# Side-chain replacements in a nanobody designed against a helix-turn-helix protein

A glutamate on a loop just beyond a helix is the most distinctive residue of this site, offering a negative charge beside a largely nonpolar patch. The target is a helix-turn-helix domain-containing protein from Actinomycetes, and the binder is a 119-residue nanobody. All structures and binding effects described here are computed, and however reasonable they seem, none has been measured.

Target sequence: MDELVALYGAGLSIAEVSRKFGIYTRTAAAHLVRRSVSLRQRGLALADTPEAVRLYVSGLTLVEVGLRFGVSQQAVRRAVAAAGVEIRPRGRRAKERLT

Starting nanobody: EVQLVESGGGLVQPGGSLRLSCAASGFTVSKYLMSWVRQAPGKGLEWVSYILAVGNYTNYADSVKGRFTISRDNSKNTLYLQMNSLRAEDTASYYCARGYGGYLGASVWGQGTLVTVSS

Structure prediction before any mutation:
């Protein structure tokens, strides 16, 4: 379990650590909290990805989508990219017309 | 290289059905948001449908909802559009695209396949 804390501190997600040790994510999180490790901000839930994609393809920026879900723009970026969406150049809204 | 090739278009009577196919090469369809976009004669492009890389989540334009079904076959690296209850206003060239195809555009487009719905 000290290895679990070390891997999380090195940047692995709770999901990655849970898979490596063959335990539930709640179990891994509880262990980290008992060791007084502050949990990093959560990513976008898989169940929220379709709506995040809909908002993004409708024209919102990654930041704007993140505000709607209470997550960082990087969390939105990862989820939207995993859904197969090719991300717009940084910080710009999409153009209004299909050509 | 990267290529999308549509097929299955043709002449069909109102109320009829067609299935469009889009064979992809040079990339894996299941890793991308894939879409169908159409262009009626003399009109602009109209987004029709997309399918996400995760969960097989789909979305449709209101004009086709309930009549059209997007799907993919990952073993054949192919995207499909099943079109039922066709109407004259569905007459268009139908394009397969990697990406949304709406105002975001798409990174890869097919050449299109013509669907004509006429008596």
């Amino acid at each position: 379990m000290d290895e679990l804390v070390a891997l999380y501190g090195a940047g692995l997600s709770i999901a990655e650590v849970s898979r490596k040790f063959g335990i539930y994510t709640r179990t891994a999180a509880a262990h980290l909290v008992r060791r007084s490790v502050s949990l990093r901000q959560r990513g976008l839930a898989l169940a929220d990805t379709p709506e995040a994609v809909r908002l993004y393809v409708s024209g919102l920026t990654l930041v704007e989508v993140g505000l709607r879900f209470g997550v960082s723009q990087q969390a939105v970026r990862r989820a939207v990219a995993a859904a197969g969406v090719e991300i717009r150049p940084r910080g710009r809204r999409a153009k209004e017309r299909l050509t | 290289e990267v290529q999308l090739v549509e097929s299955g278009g043709g002449l069909v009577q109102p109320g009829g059905s067609l299935r469009l196919s889009c064979a992809a090469s040079g990339f894996t369809v299941s890793k991308y948001l894939m879409s169908w976009v159409r262009q009626a004669p003399g009109k602009g492009l109209e987004w029709v449908s997309y399918i996400l890389a995760v969960g097989n989540y789909t979305n449709y334009a209101d004009s086709v909802k309930g009549r059209f079904t997007i799907s993919r076959d990952n073993s054949k690296n192919t995207l499909y559009l099943q079109m039922n209850s066709l109407r004259a206003e569905d007459t268009a060239s139908y394009y397969c695209a990697r990406g949304y195809g709406g105002y975001l555009g798409a990174s890869v487009w097919g050449q299109g396949t013509l669907v004509t719905v006429s008596s």

Numbering is sequential along each chain, without antibody conventions, and residues belong to the nanobody unless assigned to the target. The glutamate, target Glu86, initially forms a salt bridge with Arg98, hydrogen-bonds to Ser107 and lies against Tyr32. Each mutant is made from, and compared with, the best design so far, called the baseline.

## 1. Tyr57Glu and Gly102Tyr

Tyr57 in CDR2 rests on target Pro50, while Gly102 in CDR3 only grazes target Leu98. Predicted affinity decreases sharply, and no reliable bound arrangement emerges. Glutamate may be a poor partner for the nonpolar proline ring, or the loop may need glycine's flexibility.

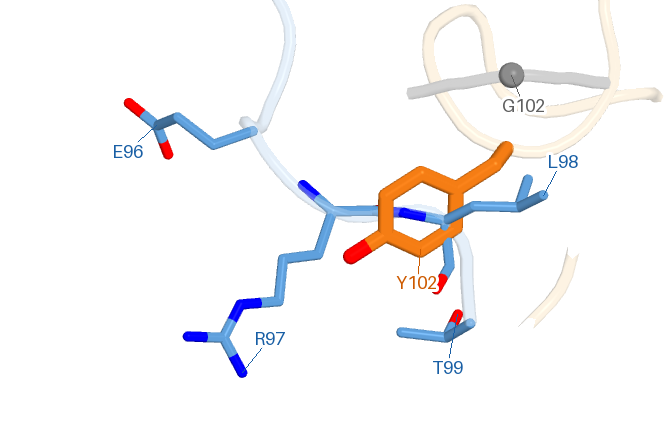
Gly102Tyr superposed on the baseline pose near target Glu96, Arg97 and Leu98, with the old side chain gray, the new one orange and target residues blue. Here and below, any dashes link polar atoms that lie close in one sampled model; the text counts only contacts that most of the models share.

## 2. Tyr32Trp and Tyr50Phe

Tyr32 in CDR1 lies against target Glu86, and Tyr50 in CDR2 brushes target Val53, Arg54 and Val57. The pair is computed to be strongly unfavorable. Although both positions stay aromatic, the complex cannot be placed with confidence; the larger indole or the missing hydroxyl could be responsible.

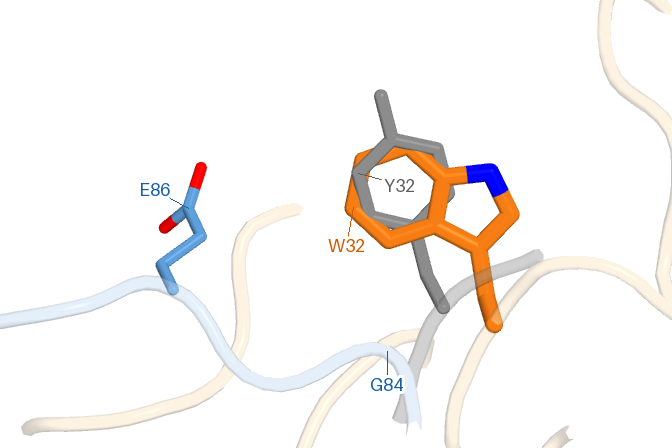
Tyr32Trp beside target Gly84 and Glu86.

## 3. Leu52Tyr and Leu104Tyr

Leu52 in CDR2 contacts target Val53, and Leu104 in CDR3 meets target Val57, Arg88 and Ala94. Predicted affinity decreases greatly, leaving no trustworthy model of the complex. A rigid ring with a polar tip may fit poorly in place of one or both leucines.

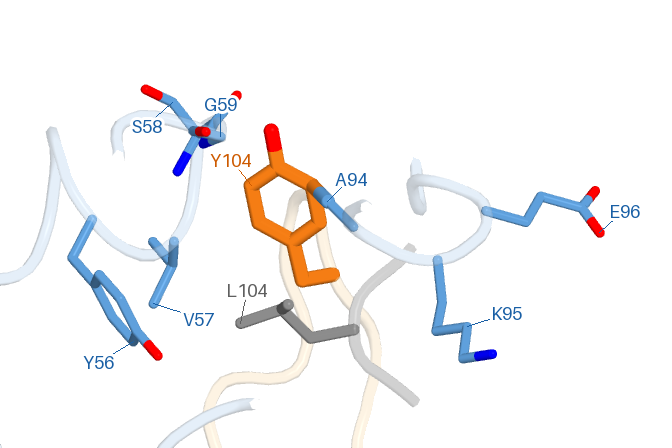
Leu104Tyr near target Val57, Gly59, Ala94 and Glu96.

## 4. Tyr32Gly and Gly102Phe

These replacements remove the ring beside target Glu86 and add one where Gly102 skims target Leu98. The result is computed to be highly unfavorable, with the binding mode unresolved. Both aromatic replacements at 102 have now fared badly, though neither was tested alone.

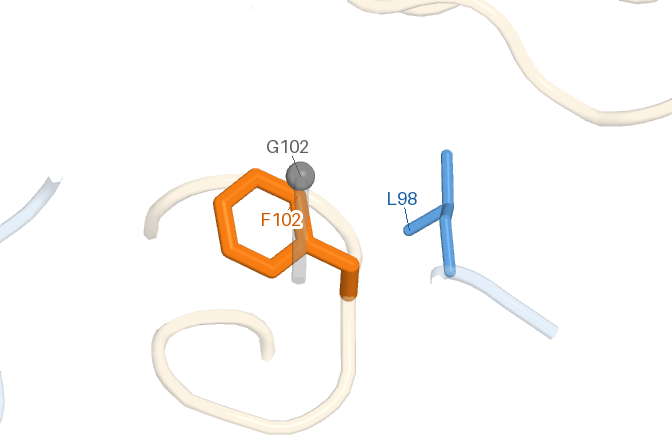
Gly102Phe superposed on the baseline pose beside target Leu98.

## 5. Val54Ile and Leu104Phe

Val54 in CDR2 sits against target Ala83, and Leu104 against target Val57, Arg88 and Ala94. Predicted affinity increases, and this mutant becomes the baseline. Ile54 keeps its predecessor's contact and also reaches target Thr49, plausibly through its extra carbon. Phe104 shifts to target Gly59 and Arg93, while Tyr103 loses hydrogen bonds to the backbone of target Val57 and Ser58. Either replacement could supply the gain.

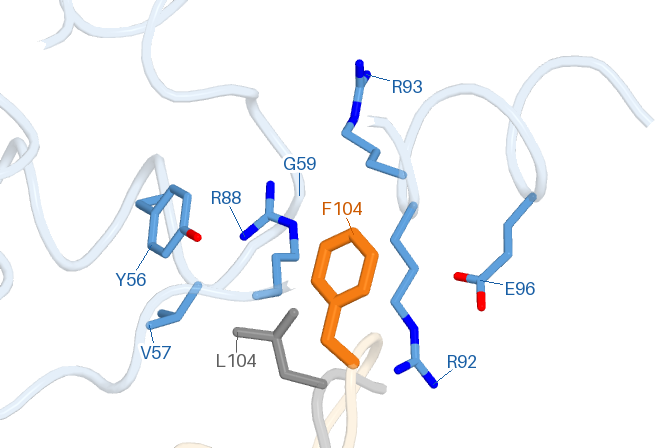
Leu104Phe near target Val57, Gly59, Arg88 and Arg93.

## 6. Tyr50Gly and Tyr100Val

Tyr50 lightly touches the target helix from Pro50 to Val57, and Tyr100 in CDR3 covers target Val57. A large decrease in predicted affinity follows. No dependable pose is found, perhaps because the smaller residues leave the helix's nonpolar face uncovered.

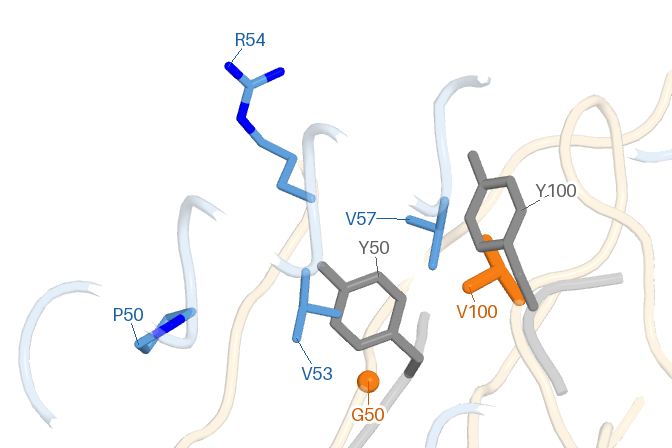
Tyr100Val and Tyr50Gly opposite target Pro50, Val53, Arg54 and Val57.

## 7. Tyr32Asn and Phe104Trp

In the baseline, Tyr32 contacts target Glu86, and Phe104 contacts target Gly59 and Arg93. The combination is computed to be unfavorable. Trp104 moves to target Arg88 and Ala94, while Asn32 only grazes target Gly84. Arg98 also loses its close packing with target Glu86, so poorer enclosure of that glutamate may contribute.

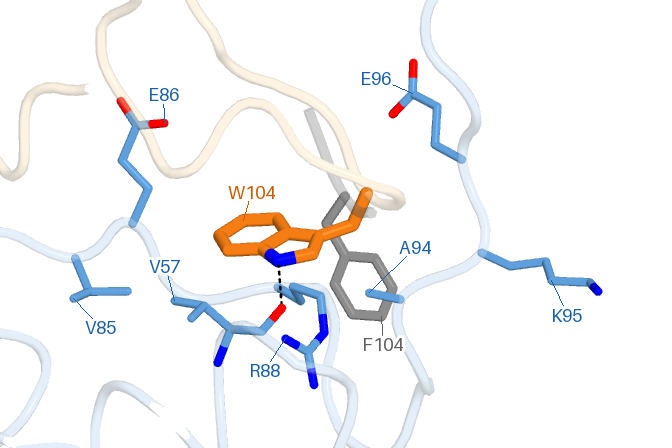
Phe104Trp near target Val57, Arg88, Ala94 and Glu96.

## 8. Leu52Met and Arg98Tyr

Leu52 leans on target Val53, and Arg98 in CDR3 pairs with target Glu86. Predicted affinity decreases steeply, and the nanobody has no well-defined placement. Tyrosine cannot form the salt bridge, a likely cause, although the more flexible methionine may also matter.

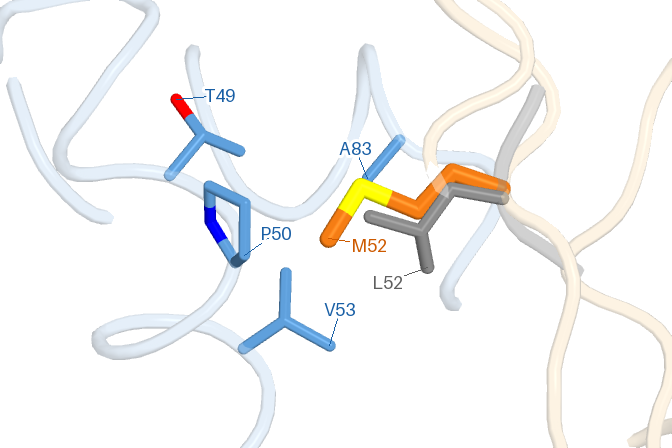
Leu52Met near target Thr49, Pro50, Val53 and Ala83.

## 9. Leu33His, Ala53Pro and Arg98Phe

Leu33 in CDR1 touches target Val85 and makes a backbone hydrogen bond with target Gly84. Ala53 in CDR2 bonds similarly with target Ala83, and Arg98 supplies the salt bridge. Together the replacements are computed to be very unfavorable and yield no credible complex. Each carries a risk: histidine adds polarity, proline lacks a backbone NH, and phenylalanine removes the charge.

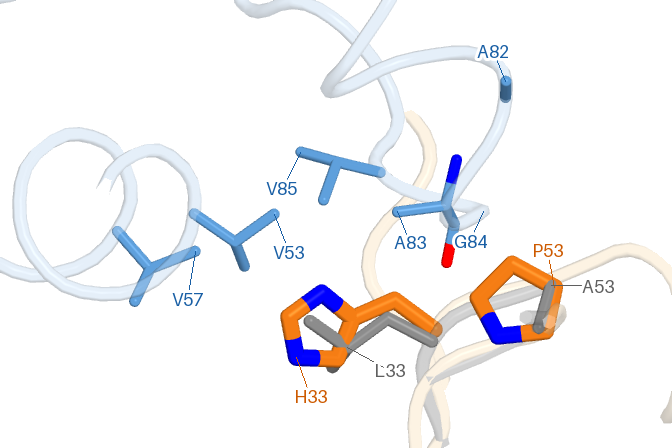
Leu33His and Ala53Pro superposed on the baseline pose near target Ala83, Gly84 and Val85.

## 10. Tyr32Phe and Tyr57Met

These tyrosines lie against target Glu86 and Pro50, respectively. Predicted affinity decreases. Both contacts nevertheless survive, Met57 also reaches target Leu46, and Leu52 gains target Ala83. The contacts do not explain the loss.

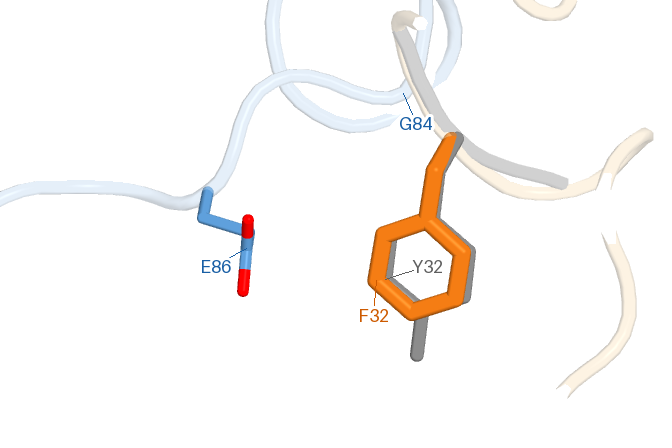
Tyr32Phe beside target Gly84 and Glu86.

## 11. Tyr32Arg, Tyr100Lys and Phe104Leu

Tyr32 borders target Glu86, Tyr100 covers target Val57, and Phe104 meets target Gly59 and Arg93. The set is computed to be strongly unfavorable, and its docking is uncertain. Leucine served at 104 in the starting design, so suspicion falls mainly on the new charges, especially a lysine where a ring faced valine.

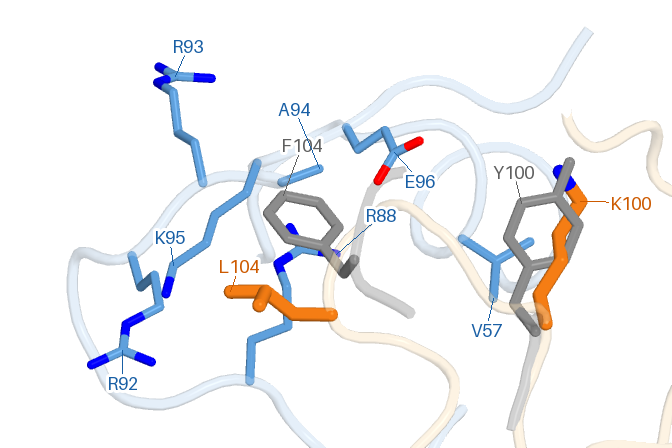
Phe104Leu and Tyr100Lys near target Val57, Arg88, Arg93 and Ala94.

## 12. Tyr57Phe and Tyr103Arg

Tyr57 rests on target Pro50, whereas Tyr103 in CDR3 has no persistent target contact in this baseline. The pair is computed to be favorable and is carried forward. Phe57 stays on the proline, suggesting that the hydroxyl is dispensable, and Arg103 forms a salt bridge with target Glu96. Tyr50 settles on target Val53, Leu52 reaches target Ala83 and Phe104 meets target Glu96, although Arg98 packs less closely with target Glu86. The gain cannot be assigned to one replacement.

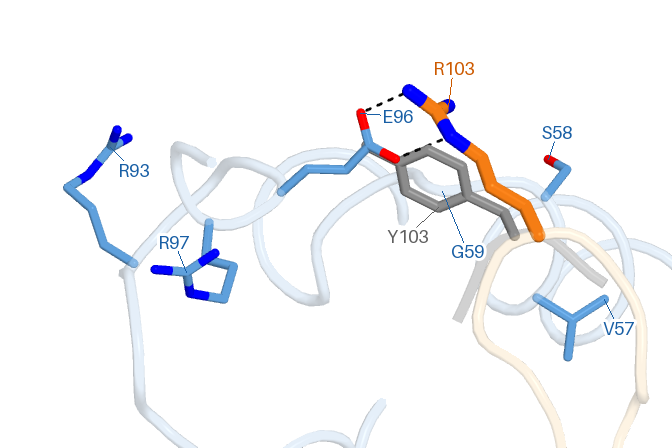
Tyr103Arg near target Ser58, Gly59, Arg93 and Glu96.

## 13. Gly101Leu and Arg103Tyr

Gly101 in CDR3 makes no lasting target contact, and Arg103 pairs with target Glu96. Here predicted affinity decreases. Leu101 merely brushes target Leu98, and Tyr103 lies on target Gly59. These contacts apparently fail to offset the loss of the salt bridge, of Phe104's contact with target Glu96 and of Tyr50's with target Val53.

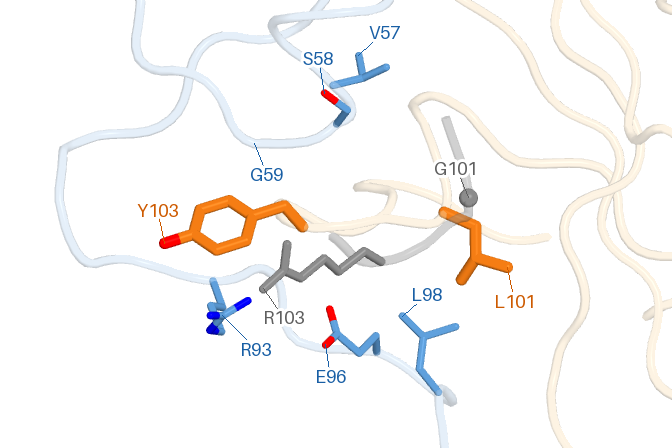
Arg103Tyr and Gly101Leu near target Gly59, Glu96 and Leu98.

## 14. Asn56Gly and Arg103Tyr

Asn56 in CDR2 does not consistently touch the target, while Arg103 holds target Glu96. Predicted affinity is essentially unchanged, and the baseline stays. Gly56 is likewise unengaged, and Phe104 leaves target Glu96. Tyr103 lies along target Ser58 and Gly59 and hydrogen-bonds to target Arg93, which suggests that a well-seated tyrosine can compensate for the salt bridge.

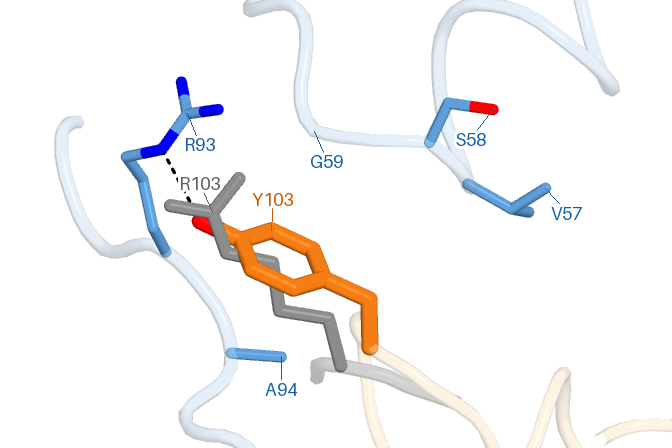
Arg103Tyr near target Ser58, Gly59 and Arg93, with the baseline superposed on the mutant's pose.

## 15. Tyr50Asn and Phe104Pro

Tyr50 contacts target Val53, and Phe104 contacts target Glu96. Predicted affinity decreases markedly. Pro104 touches target Ala94, but Asn50 finds no stable partner. Leu52 slides from target Val53 to Pro50, and Ile54 picks up target Leu46 and Ala82. Losing the ring at 50 may unseat CDR2, and proline may also constrain CDR3.

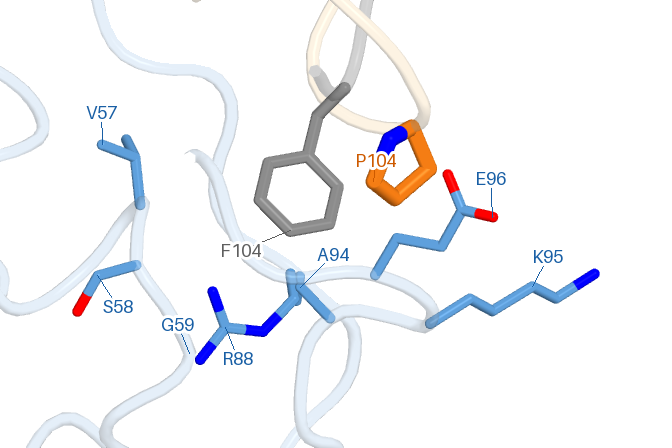
Phe104Pro near target Val57, Arg88, Ala94 and Glu96.

## 16. Gly101Leu, Arg103Tyr and Phe104Gly

Gly101 has no regular partner, while Arg103 and Phe104 both engage target Glu96. The combination is computed to be favorable and becomes the baseline. Gly104 makes a backbone hydrogen bond with target Ala94, and Leu101 takes over the packing against target Glu96. Tyr103 hydrogen-bonds to the backbone of target Ser58 and lies against target Ser58, Gly59 and Arg93. Tyr100 gains target Val85 and a hydrogen bond to target Arg88, and Tyr50 reaches target Val57.

Only Phe104Gly separates this design from mutant 13, so it accounts for the reversal in this background. Removing the ring probably lets the backbone approach the target and the neighboring side chains settle.

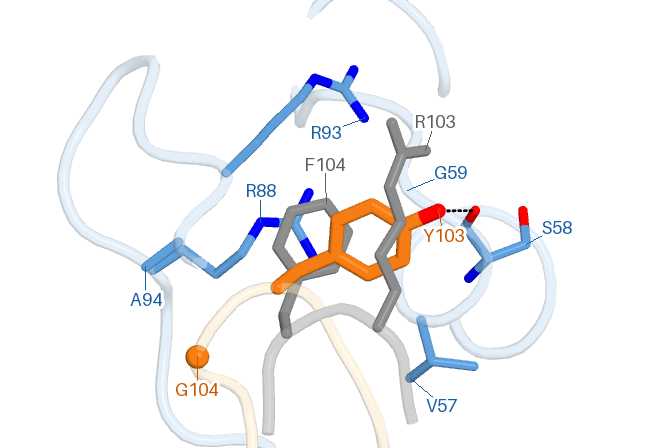
Arg103Tyr and Phe104Gly near target Ser58, Gly59, Arg93 and Ala94, with the baseline superposed on the mutant's pose.

## The resulting design and what the site favors

Mutant 16 is the best design overall, differing from the start by Val54Ile, Tyr57Phe, Gly101Leu and Leu104Gly. Its predicted affinity is far higher, although the modelled interface carries only moderate confidence.

Final nanobody: EVQLVESGGGLVQPGGSLRLSCAASGFTVSKYLMSWVRQAPGKGLEWVSYILAIGNFTNYADSVKGRFTISRDNSKNTLYLQMNSLRAEDTASYYCARGYLGYGGASVWGQGTLVTVSS

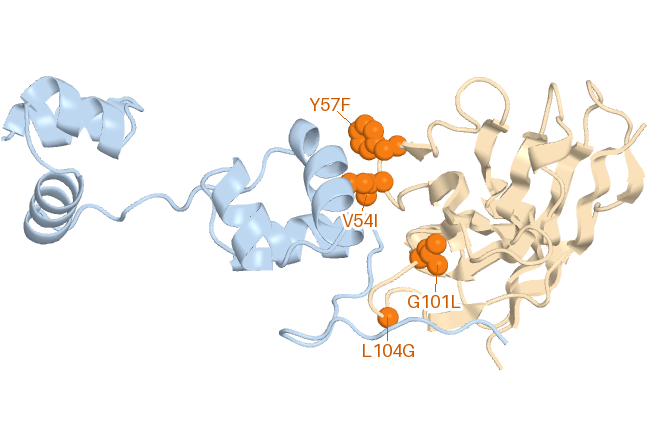
The final complex, with the target pale blue, the nanobody pale orange and side chains that differ from the start as orange spheres.

On the helical patch formed by target Thr49, Pro50, Val53, Val57 and Ala83, the predictions favor nonpolar cover: rings at nanobody positions 50, 57 and 100, and branched aliphatic residues at 52 and 54. Beside it, Leu33 and Ala53 hydrogen-bond to the target backbone, while Arg98, Ser107 and Tyr32 surround target Glu86.

Along the target's terminal loop, they favor a CDR3 that alternates large side chains with glycine. Leu101 and Tyr103 provide packing, Gly102 and Gly104 hydrogen-bond through their backbones to target Glu96 and Ala94, and framework Leu45 and Trp109 meet target Leu98. Glycine's advantage at 104 is established only alongside Leu101 and Tyr103.

Because replacements came in groups, the cautions are provisional. The predictions argue against replacing Tyr32, removing the charge at 98, shrinking the rings at 50 and 100, adding a ring at 102, and placing charges against the nonpolar helix face.